# A minibinder against phosphoribosyl-AMP cyclohydrolase

The binder covers a surface of strands and loops on phosphoribosyl-AMP cyclohydrolase from Rhodospirillales, where a tryptophan and a histidine lie among arginines and small polar residues. It is a helical protein of 68 residues that meets this surface mainly through helices 2, 3 and 4. All structures and outcomes here are predictions, unsupported by any affinity measurement.

Target sequence: MVKSASPAPEWTPPGAIVIEEALAALQFDGQGLIPAVAQDATDGRVLMLAWMNRDAVRATLESGRVTYWSRSRGALWRKGDTSGHTQTLVDFRIDCDGDSILLQVAQVGAACHTNRHTCFYRSLGPDEWVEIVGPDVKP

Starting binder: RSMRELALAIAEHLPDEEFAREVRAHVERGGPFDFEFMSWLSDISAKSPEAGALWEEINRLYEEAARQ

This is the structural model for those sequences.
């Protein structure tokens, strides 16, 4: 039976066997990476897309703190450790083929380094790109 | 100043020396200023007003480049 939603933002880590089964269900690409979409659990807005390797997925499931793989740094990147703009896992979903991940998260503050709640703030209009989400108010 | 020069200046103001070394290493190896690096750099710059101001300059250049 599939739970409809977690009633609180707090993540309960699955047991180690379940985590390994989840990793086995994923279809990582030839670089050992899988795309992950972060979605705001509160309002359903898509926040960002980034990549995860096995270690990033395991770290995320174990801690409930979303961790990505930085392709250019060659390192894990846990969202918001210093700034406080954290992504706390609410639900972990995969697509029908298991080749992409949907992370429903409790997002604190801005998900985007542009100080916008979402990285998807440019919309293609008939003649030009239009910015549809502005930066959050600065202190 | 270039984004490379600004990132090196950020490293001089980071209180965490490990982060400073990582920033310098990324720049020295010609690492790209991509989404993941910019997001991480934003996060680690949050502890220093000087680093934060320099990061805002990098982000302005990054956004200008993204529009091209």

Each step makes one or more swaps in the parent, the best binder design so far.

## Helix 3 and its surroundings

Step 1 combines Met38Glu and Asp43His in helix 3. Met38 rests against target His113, while Asp43 hydrogen-bonds to the target backbone from Asp81 to Ser83 and to the Ser83 side chain. The variant ranks far lower and cannot be placed reliably. Histidine may fit the loop poorly, or glutamate may be a bad substitute for nonpolar packing.

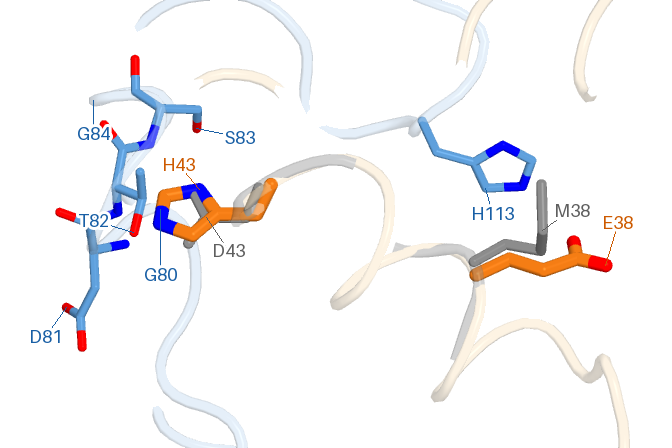
Asp43His and Met38Glu overlaid on the parent's pose, with old side chains gray, new ones orange, and target residues Gly80 to Gly84 and His113 blue. Throughout, dashed lines are the polar contacts of just the one model drawn; only those that persist from model to model count as bonds in the text.

Step 2, Glu36Arg, changes a helix 3 residue that touches target Ser70 and Trp77 and forms a salt bridge with target Arg71. The result is a much poorer predicted binder. No dependable pose emerges, plausibly because a long, positive side chain is repelled by Arg71.

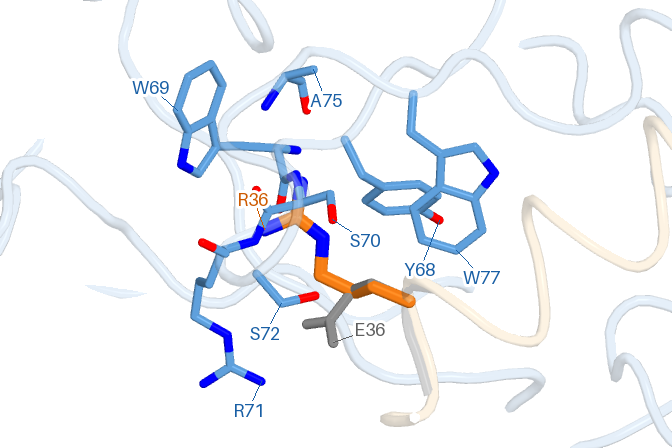
Glu36Arg overlaid on the parent's pose, near target Ser70, Arg71 and Trp77.

Step 3 makes Glu17Pro in helix 2, where the glutamate has no lasting target contact. The ranking is essentially unchanged, and the parent stays. Proline makes no steady contact either, which probably explains the tolerance.

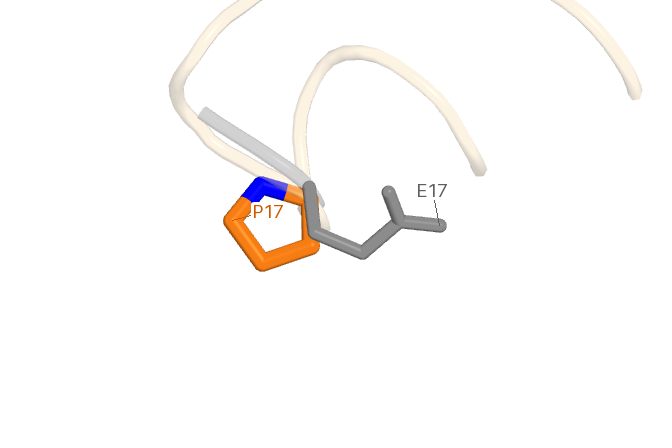
Glu17Pro, with no target residue near enough to be drawn.

## Around target His113 and the Gly80 to Ser83 loop

Step 4, Tyr62Trp, alters a helix 4 ring lying against target His113. The variant ranks higher and becomes the parent. Trp62 keeps that contact, and its broader ring may cover the histidine better. Elsewhere, binder Glu36 gains a hydrogen bond to the target Arg71 backbone, while binder Phe35 and Asn59 lose their contacts with His113.

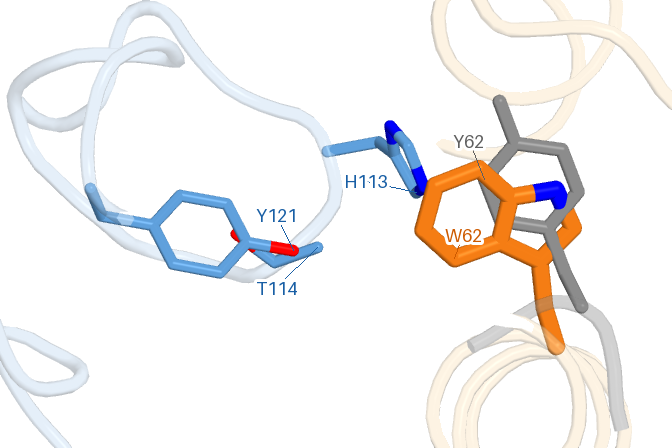
Tyr62Trp with target His113, Thr114 and Tyr121.

In step 5, Ser42Ala removes a hydroxyl from a helix 3 residue that grazes target His113. Predicted binding is about the same, and the swap is not kept. Alanine brushes the histidine just as lightly, so the hydroxyl seems to add little.

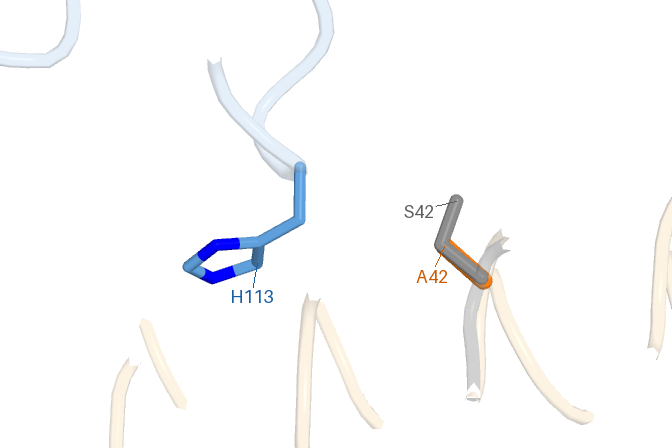
Ser42Ala beside target His113.

Step 6 pairs Asp43Lys with Glu63Asp. Asp43 holds the target's Gly80 to Ser83 loop, and Glu63, in helix 4, touches target Thr114 and forms a salt bridge with target Arg116. This design is expected to be a far weaker binder. Its placement is uncertain, but lysine cannot accept hydrogen bonds from the loop as a carboxylate can, and the shorter acid at 63 may also contribute.

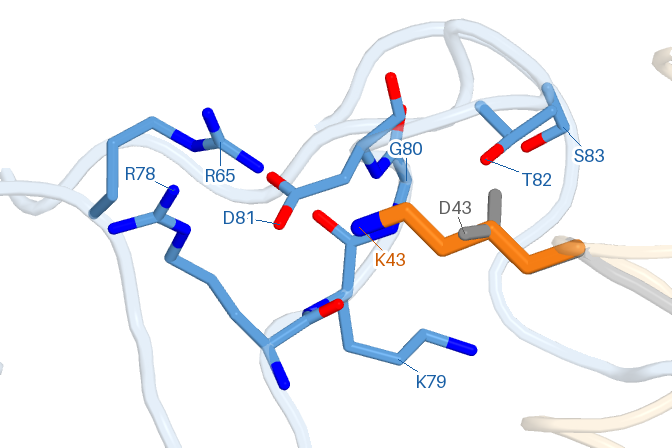
Asp43Lys overlaid on the parent's pose, with target Arg65 and Arg78 to Ser83.

Step 7 makes Arg29Ser and Asp43Glu, changing a helix 2 arginine bonded to the target Ser72 backbone along with the loop-binding aspartate. It ranks lower. Ser29 has no steady contact, whereas Glu43 still hydrogen-bonds along the loop. The cost could lie in the missing arginine bond or in accommodating a longer acid.

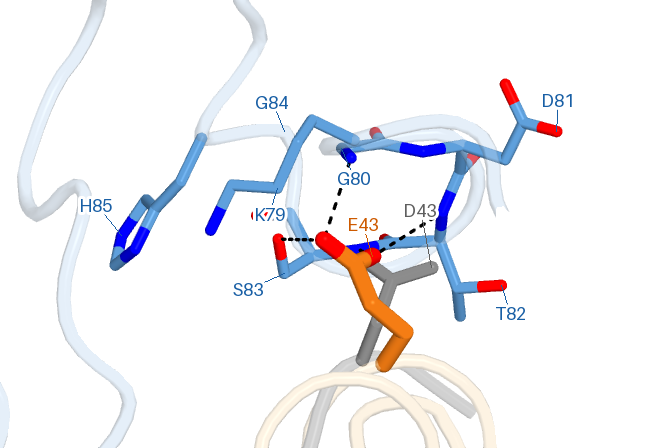
Asp43Glu with target Lys79 to His85.

## The target Trp77 patch and nearby arginines

Step 8, Phe35Met, replaces a helix 3 ring nestled against target Met48, Trp77 and Cys119. The variant ranks about level with the parent, which is retained. Methionine reaches Met48 and Trp77 but not Cys119, suggesting that a flexible hydrophobic side chain can do much of the ring's work.

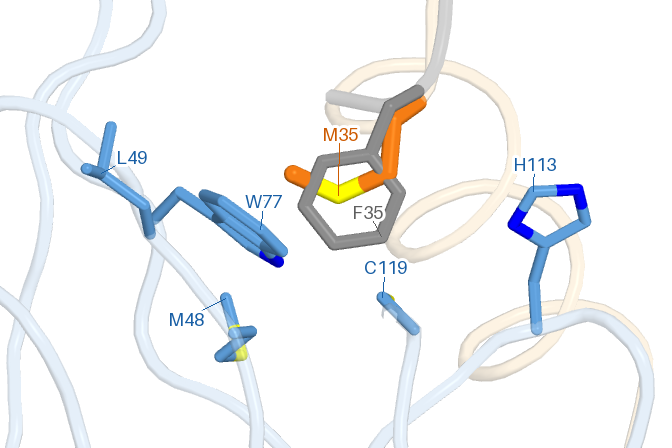
Phe35Met among target Met48, Leu49, Trp77, His113 and Cys119.

Step 9 introduces Arg29Glu, Phe35Asp, Ser39Asp and Ala46Asp. In the parent, Arg29 bonds to target Ser72, Phe35 and Ser39 cover the target Trp77 patch, and Ala46 touches target Thr82 and Ser83. A much poorer predicted binder results. It adopts a different pose: Asp35 hydrogen-bonds to target Gly80, Thr82 and Ser83, Asp39 bonds to target Ser70, and both touch Trp77. Asp46 skims target Ser72, and Glu29 has no stable partner. The added charge may make the original, partly hydrophobic fit unfavorable.

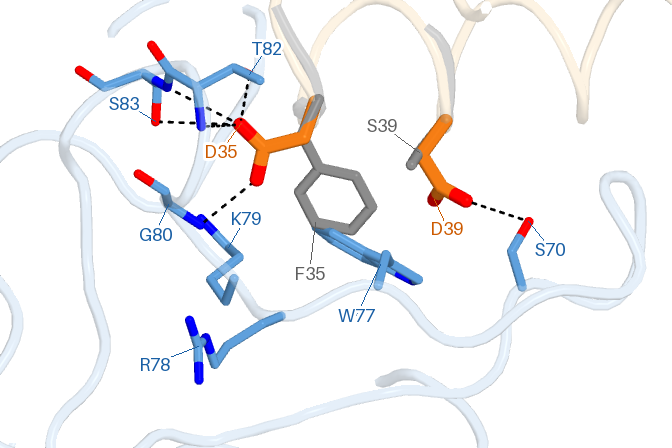
Phe35Asp and Ser39Asp, with the parent overlaid on the new pose, near target Ser70, Trp77, Gly80, Thr82 and Ser83.

Step 10, Glu22Ser, replaces the helix 2 acid that pairs with target Arg73. The ranking hardly moves, and the parent is unchanged. Serine makes no lasting contact, so the salt bridge appears to be worth little, as is common where water competes for charges.

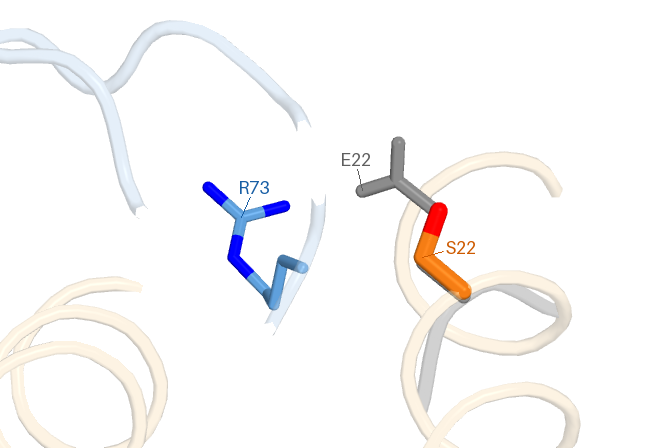
Glu22Ser beside target Arg73.

Step 11 joins Asp34Asn and Glu36Leu. Asp34, in the loop before helix 3, hydrogen-bonds to target Ser72, and Glu36 engages target Ser70, Arg71 and Trp77. The pair ranks far lower, with no trustworthy pose. Both swaps remove negative charge near target arginines, but either could be responsible.

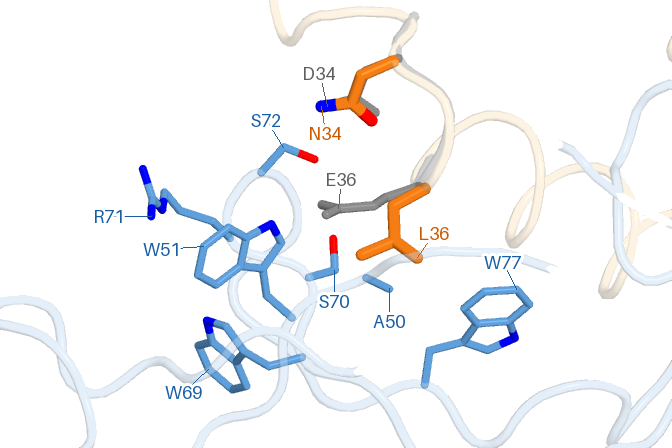
Glu36Leu and Asp34Asn near target Ser70, Arg71, Ser72 and Trp77.

## Helix 4

Step 12 makes Glu63Asp alone, shortening the acid that meets target Thr114 and Arg116. The design is expected to be a weaker binder. Asp63 holds neither contact, presumably for lack of reach, and binder Glu36 loses its bond to the target Arg71 backbone. The drop is smaller than in step 6, implying that Asp43Lys does additional harm there.

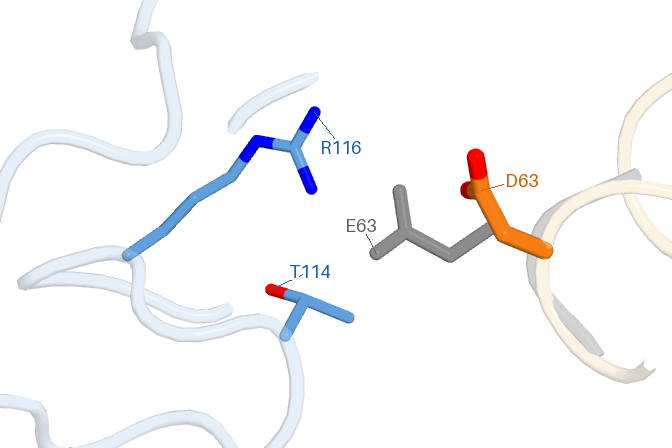
Glu63Asp with target Thr114 and Arg116.

Step 13 combines Trp55Phe and Ile58Leu. Trp55 leans on target His113, while Ile58 has no persistent target contact. This is a better predicted binder, and both swaps are carried forward. Phe55 still meets His113 and Leu58 gains no partner, so the contacts do not explain the gain.

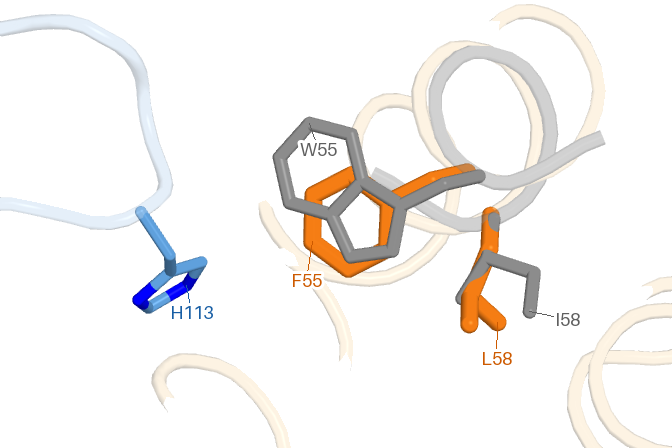
Trp55Phe and Ile58Leu with target His113.

## The ends of helix 3 and the target Ser72 region

Step 14 makes Asp34Ser and Ala46Ile, at residues that respectively bond to target Ser72 and touch target Thr82 and Ser83. The variant ranks far lower. Ser34 preserves the hydrogen bond, but Ile46 only grazes Ser83, and binder Phe35 and Glu36 come away from target Trp77. Binder Lys47 shifts from Thr82 to Ser83, with which binder Asp43 gains a backbone bond. The bulky isoleucine may displace helix 3, although the lost charge at 34 could also matter.

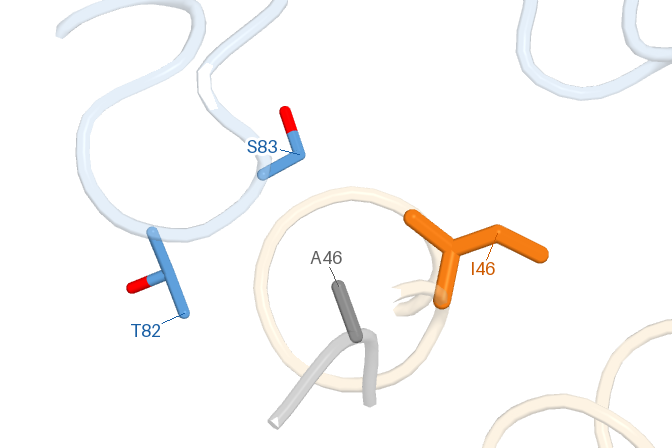
Ala46Ile beside target Thr82 and Ser83.

Step 15 brings together Phe19His, Glu36Pro, Gly52Arg and Ala66Gln. Phe19 in helix 2 brushes target Thr82, and Glu36 contacts target Ser70, Arg71 and Trp77. In helix 4, Gly52 has no steady partner and the Ala66 backbone bonds to target Arg122. The design is expected to be a stronger binder and becomes the parent.

Pro36 lies against Ser70 and Trp77 without the Arg71 salt bridge, and binder Ser39 gains a hydrogen bond to target Lys79. Gln66 keeps the backbone bond, while His19 and Arg52 make no lasting contact. Proline often suits the first turn of a helix and may steady helix 3, but no single swap can be credited.

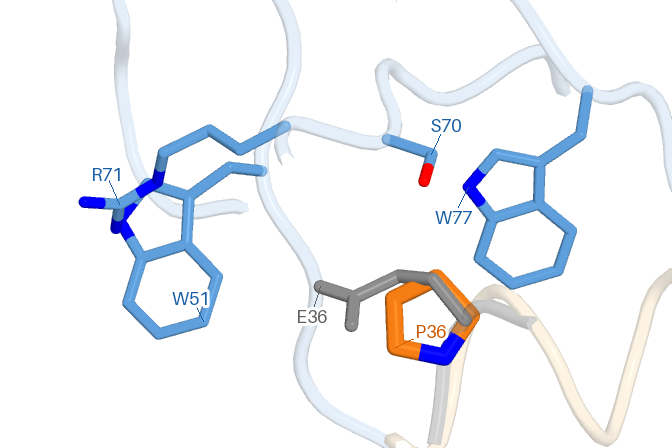
Glu36Pro with target Trp51, Ser70, Arg71 and Trp77.

Step 16, His26Asn, replaces a helix 2 ring resting on target Ser72. It ranks lower and is not kept. Asn26 instead hydrogen-bonds to the Ser72 backbone, which apparently does not make up for the ring's packing.

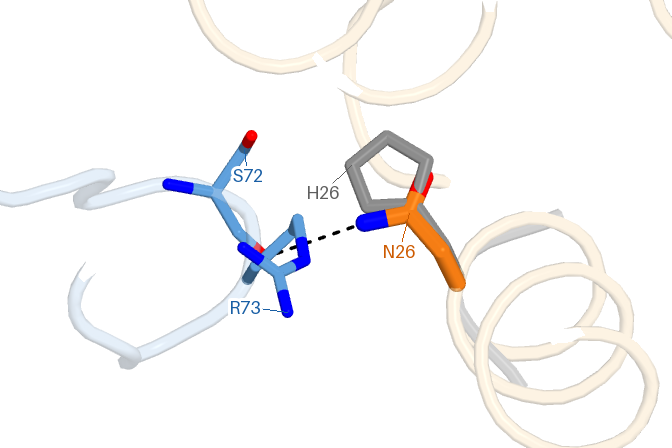
His26Asn with target Ser72 and Arg73.

## The interface as a whole

The best design, from step 15, carries Phe19His, Glu36Pro, Gly52Arg, Trp55Phe, Ile58Leu, Tyr62Trp and Ala66Gln. It ranks far higher than the start, and its interface is predicted with confidence.

Final binder: RSMRELALAIAEHLPDEEHAREVRAHVERGGPFDFPFMSWLSDISAKSPEARALFEELNRLWEEAQRQ

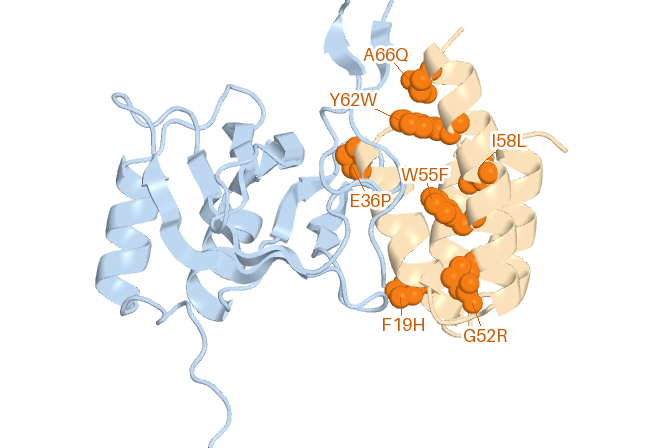
The final complex, with the target pale blue, the binder pale orange and side chains that differ from the start as orange spheres.

On helix 3, the predictions favor a hydrophobic residue at 35, phenylalanine or methionine, against target Met48 and Trp77. Position 36 accepts glutamate or, in the combination tried, proline, so its salt bridge seems dispensable. They also favor keeping Asp43 at the target's Gly80 to Ser83 loop, a small Ala46 beside it and Asp34 at target Ser72, although these positions change only alongside others.

On the flanking helices, they favor aromatic rings at 55 and 62 against target His113, with tryptophan preferred to tyrosine at 62, a glutamate at 63 that reaches target Arg116, and histidine over asparagine at 26. Positions 17, 22 and 42 tolerate the swaps tried. The predictions argue against positive charge at 36 or 43, a shortened acid at 63, and a cluster of added acids on the face that covers target Trp77.